Q: The target is an anti-sigma factor antagonist: MTGEEAVVTTTAEGNVTVVGLHGEMDEDSAPLLARALAQAVEGGPRTVVDLSGADFVDSSVLHALLRAQRAHAAAGRTLVLAGPFHTGVRRLFEVTGAGTVFRMADSLATAMTC

The starting nanobody, numbered sequentially along its chain, is: QLQLQESGPGLVKPSETLSLTCTVSGGSISEGISLWGWIRQPPGKGLEWIGHILQFWITKYNPSLENRVTISVDTSKNQFSLKLSSVTAADTAVYYCARMRVSGSYRLYIDVRGQGTLVTVSS

All structures and effects here come from computational prediction, with nothing measured in a lab.

What happens with Leu54 to Phe in the binder's CDR2, where the leucine rests on target Leu66?

A: Predicted affinity is about unchanged, so the starting design remains the template. The ring also reaches target Leu62 and Thr96, but contacts lost elsewhere, including binder His52's hydrogen bond to the Thr96 backbone, may offset that gain.

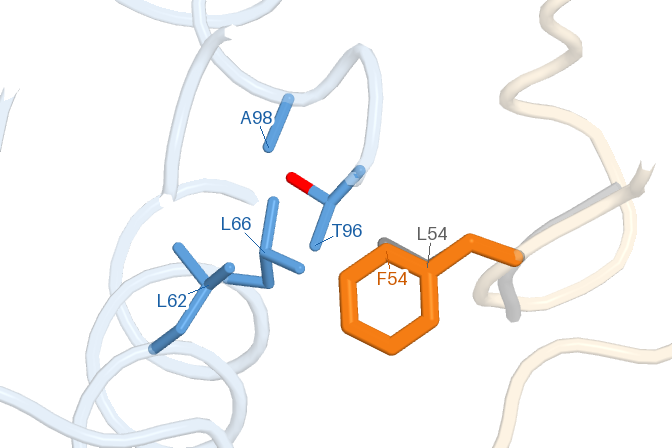
Leu54 to Phe, old side chain gray and new orange, with target Leu62, Leu66 and Thr96 in blue. Throughout, dashed lines are the polar contacts of just the one model drawn; only those that persist from model to model count as bonds in the text.

Q: What about Trp57 to Gln with Lys60 to His? The tryptophan lies against target Arg70 and Val101, and the lysine hydrogen-bonds to the target's Glu94 backbone.

A: This design scores below the template. Gln57 only grazes Arg70, while His60 touches target Val95 and Gly97 without that bond. Either loss could be responsible.

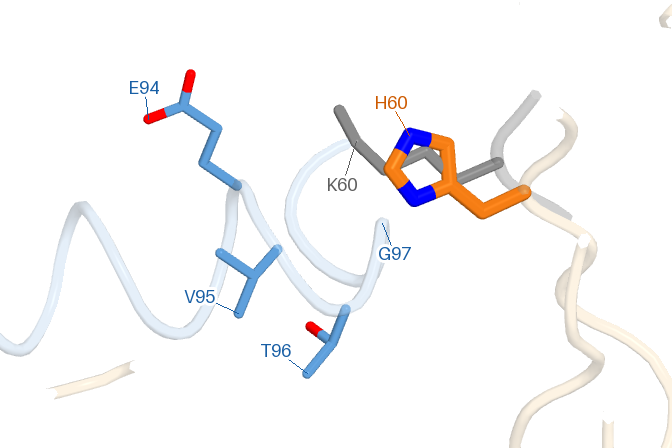
Lys60 to His beside target Glu94, Val95 and Gly97.

Q: In CDR3, Val102 sits against target Leu92. How does Val102 to Tyr fare?

A: It is expected to hurt. The tyrosine hydrogen-bonds to the target backbone at Gly88 and Leu92, but binder Tyr106 loses its hold on target Val57 and Leu92. The larger ring may crowd its neighbor.

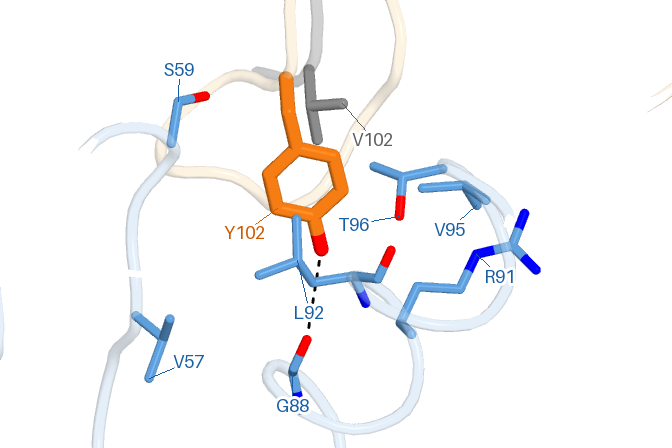
Val102 to Tyr near target Val57, Gly88 and Leu92.

Q: And Val102 to Gln with Tyr106 to Pro? Tyr106 contacts target Phe56, Gly88, Arg91 and Leu92, and bonds to the Val57 backbone.

A: Predicted affinity decreases sharply, and the binder can no longer be placed reliably. Added polarity beside Leu92 or a proline-constrained loop might be to blame.

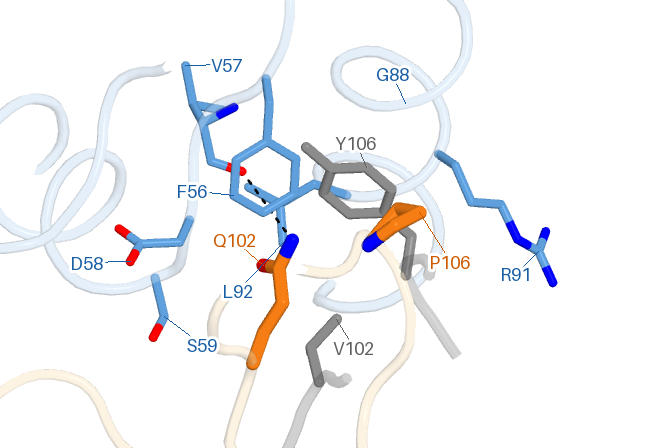
Val102 to Gln and Tyr106 to Pro, with target Phe56, Arg91 and Leu92.

Q: What if those same positions take Val102 to Tyr and Tyr106 to His?

A: The pair comes out behind in the prediction. Tyr102 again bonds to the target backbone, while His106 keeps target Phe56 and Gly88 but misses Leu92. Since Tyr102 scores lower alone, the histidine's share is unclear.

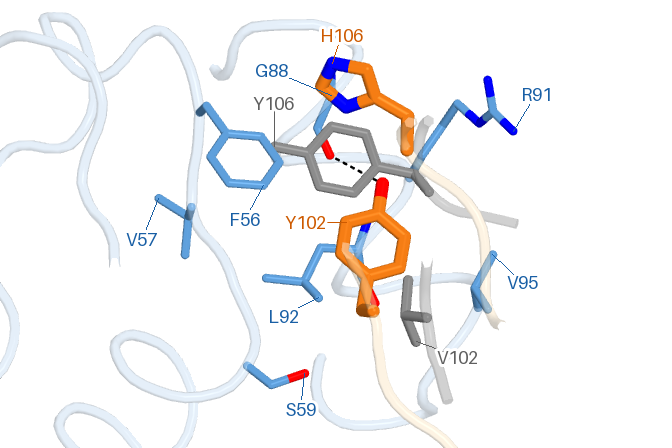
Val102 to Tyr and Tyr106 to His near target Phe56, Gly88 and Leu92.

Q: Ile33 in CDR1 touches target Ser59, Ser60 and His63. What does Ile33 to Val do alongside Val102 to Tyr?

A: That gives a poorer predicted binder. Val33 loses Ser60, Tyr102 meets target Asp58 and Leu92, and binder Tyr106 drops its bond to target Val57. Bulk at position 102 is again a plausible cause.

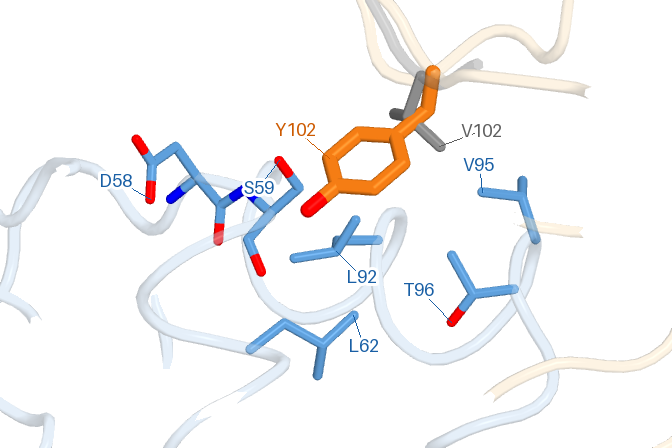
Val102 to Tyr beside target Asp58 and Leu92.

Q: How about Ile33 to Glu with Ser105 to His, where the serine just brushes target Arg91?

A: The design scores level with the template, which stays. Glu33 retains target Ser60 and His63, and His105 finds no lasting partner. The surface facing position 33 is polar, which may explain why a charge is tolerated.

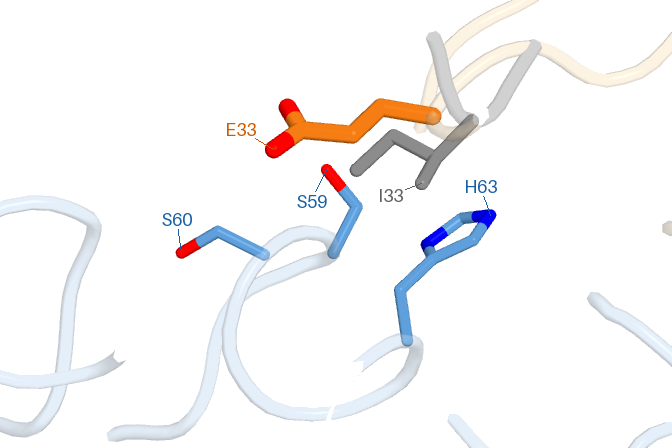
Ile33 to Glu facing target Ser59, Ser60 and His63.

Q: Binder Ile58 lies on target Leu66, Gly97 and Val101, and Gly104 hardly reaches target Phe56. What comes of Ile58 to Trp, Gly104 to Leu and Tyr106 to Phe together?

A: They score far below the template, with no trustworthy placement of the binder. Tryptophan may be too large for position 58, but the three effects cannot be separated.

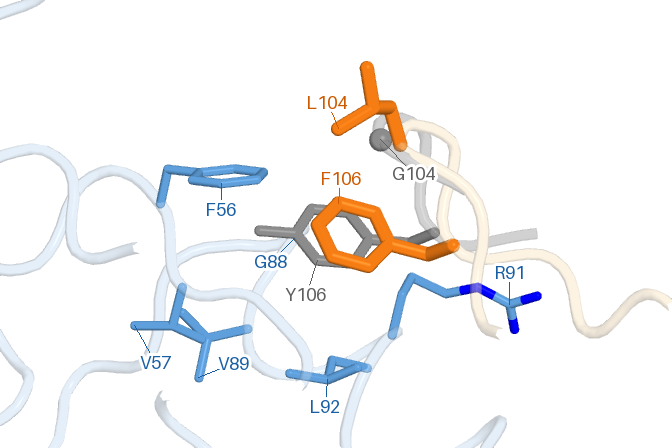
Gly104 to Leu and Tyr106 to Phe, with target Phe56, Val57 and Arg91.

Q: The binder's own Phe56 has no stable target contact. What about Phe56 to Thr with Gly104 to Arg?

A: Predicted affinity increases, and this becomes the template. Arg104 leans on target Phe56 and forms a salt bridge with target Asp26, while Thr56 stays unengaged. Charge pairing is the likelier reason, though neither mutation is tested alone.

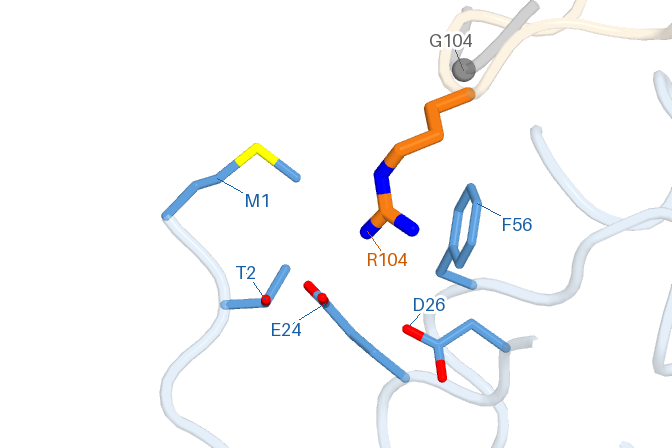
Gly104 to Arg near target Glu24, Asp26 and Phe56.

Q: On that template, what does Tyr106 to Asp do to the contact with target Phe56, Gly88, Arg91 and Leu92?

A: The mutation is expected to hurt. Aspartate keeps only Gly88 and Arg91. A negative charge near the arginine apparently cannot replace nonpolar contact with Phe56 and Leu92.

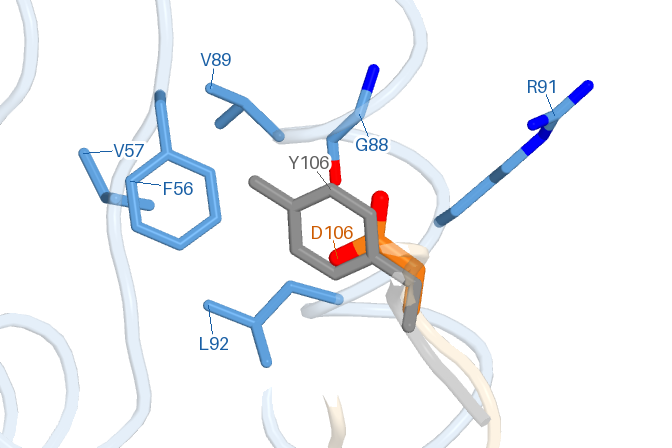
Tyr106 to Asp among target Phe56, Gly88, Arg91 and Leu92.

Q: And Tyr106 to Val with Leu108 to Tyr, where the leucine touches target Val95?

A: This is a much poorer predicted binder. Val106 falls short of target Phe56. Tyr108 still meets Val95, but binder His52 loses its bond to that residue's backbone. Too little reach at 106 or too much bulk at 108 could contribute.

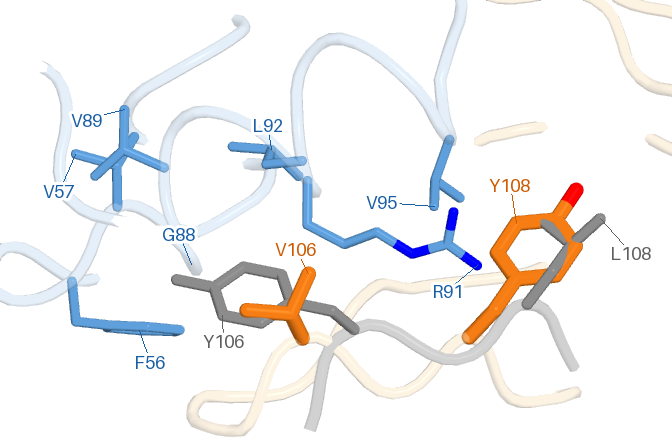
Tyr106 to Val and Leu108 to Tyr near target Phe56, Leu92 and Val95.

Q: With Val102 on target Leu92 and Arg104 paired to target Asp26, what follows from Val102 to Ala and Arg104 to Ala?

A: Predicted affinity decreases steeply. Ala102 scarcely reaches Leu92, and Ala104 touches target Phe56 but has no salt bridge. Losing a nonpolar contact and a charge pair together probably explains it.

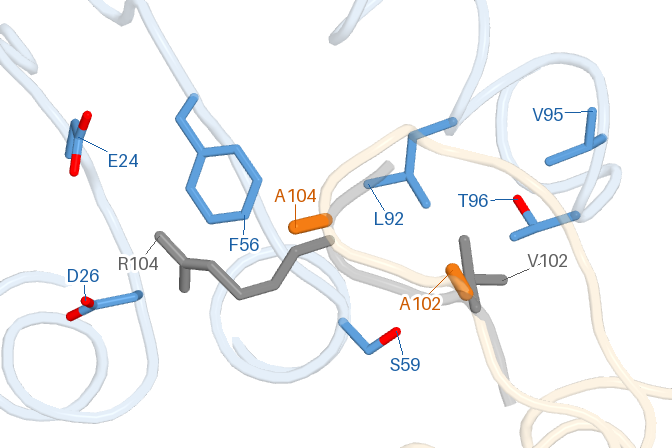
Val102 to Ala and Arg104 to Ala, with target Asp26, Phe56 and Leu92.

Q: How does Ile58 to Val fare against target Leu66, Gly97 and Val101?

A: It comes out ahead in the prediction and is carried forward. Valine keeps Leu66 and Val101, while binder Gln55 gains a bond to the target's His63 backbone and Trp57 now reaches Leu66. The smaller side chain may let CDR2 settle against that helix.

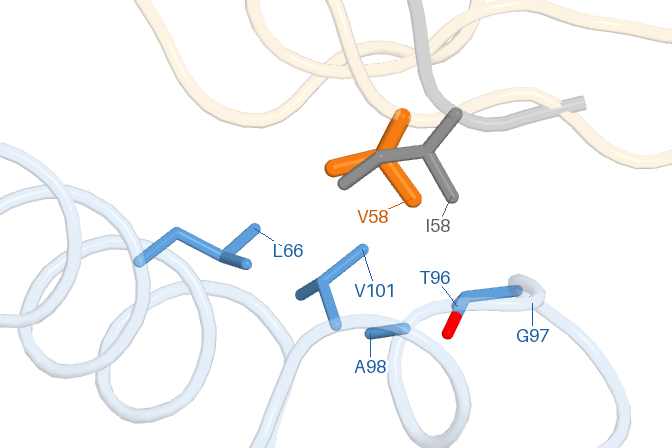
Ile58 to Val beside target Leu66, Gly97 and Val101.

Q: What about Leu54 to Phe, now with Gln55 to Asp? Both old residues touch target Leu66, and the glutamine hydrogen-bonds to target His63.

A: The design scores above the template and replaces it. Phe54 spans target Ser59, Leu62 and Leu66, and Asp55 keeps a bond to His63. Phe54 was neutral earlier, so the gain may come from the aspartate or from the ring's changed surroundings, including Val58.

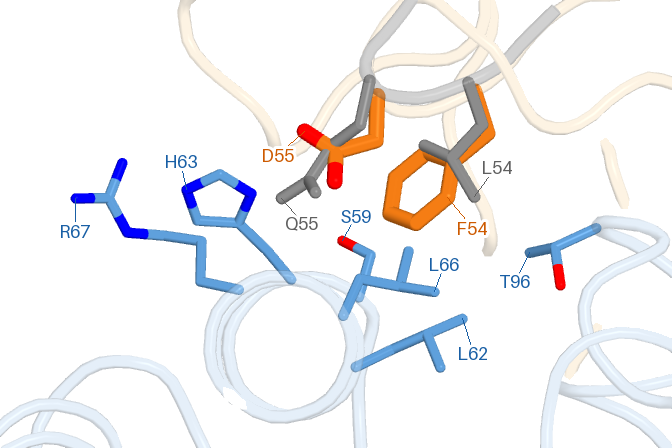
Leu54 to Phe and Gln55 to Asp along target Ser59, Leu62, His63 and Leu66.

Q: Binder Leu35 rests on target Thr96. What happens with Leu35 to Phe plus Asp55 to Glu?

A: The result is a poorer predicted binder. Both residues keep their partners, but binder Val58 loses target Gly97 and Val102 loses target Leu92. The larger side chains may nudge the binder out of position.

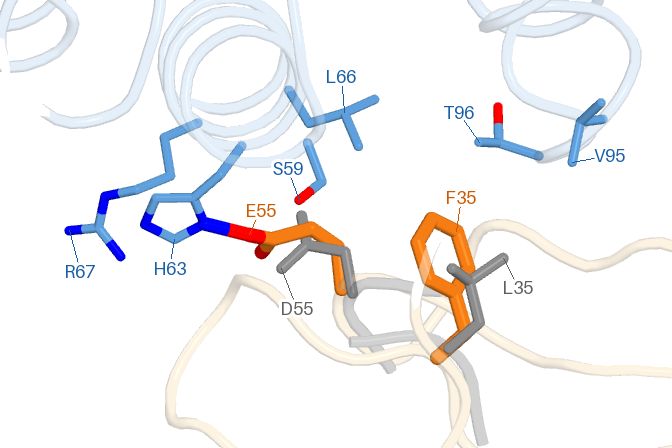
Leu35 to Phe and Asp55 to Glu near target His63, Leu66 and Thr96.

Q: And Glu31 to Asp, Ser103 to Asp and Tyr106 to Ile? Glu31 skims target His63, Ser103 has no settled contact, and Tyr106 covers the patch around target Phe56 and Leu92.

A: Together they are expected to help, and all are kept. Ile106 covers target Phe56, Gly88, Arg91 and Leu92, and its backbone bonds to Arg91, although the Val57 bond is gone. Neither aspartate makes a steady contact, which points toward the isoleucine without isolating it.

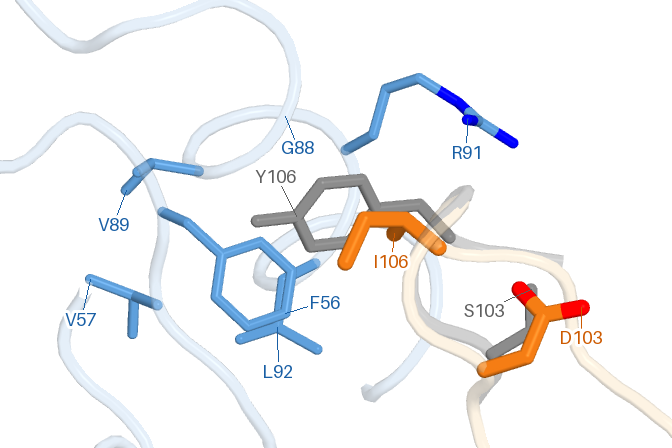
Tyr106 to Ile and Ser103 to Asp, with target Phe56, Arg91 and Leu92.

Q: Which design is best overall?

A: This latest template, a far better predicted binder than the start, with a confidently modelled interface. It carries Asp31, Phe54, Asp55, Thr56, Val58, Asp103, Arg104 and Ile106: QLQLQESGPGLVKPSETLSLTCTVSGGSISDGISLWGWIRQPPGKGLEWIGHIFDTWVTKYNPSLENRVTISVDTSKNQFSLKLSSVTAADTAVYYCARMRVDRSIRLYIDVRGQGTLVTVSS

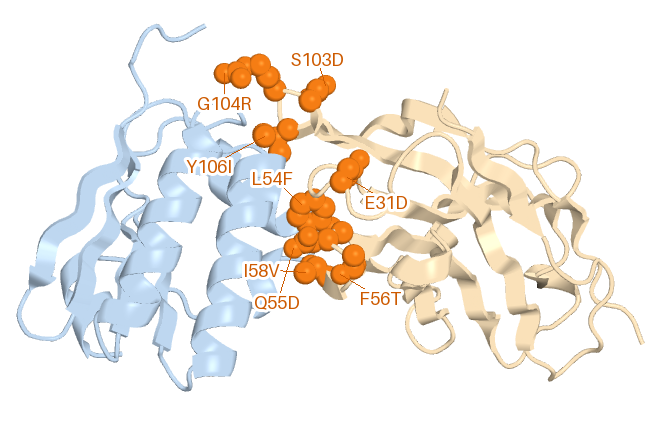
The final complex, target pale blue and binder pale orange, with mutated side chains as orange spheres.

Q: What does this target want from a binder?

A: In CDR2, the predictions favor nonpolar cover around target Leu66, from Phe54, Trp57 and a compact Val58, with a short hydrogen-bonding residue at 55 for target His63. Binder His52 and Lys60 bond to the target backbone at Val95 and Glu94.

In CDR3, they favor valine at 102 against target Leu92, arginine at 104 for target Glu24 and Asp26, and a hydrophobic residue at 106 that reaches both target Phe56 and Leu92.

They disfavor tyrosine at 102 and aspartate at 106. Added bulk at 35, 58 or 108 and proline at 106 also look risky, though that evidence comes only from combined mutations.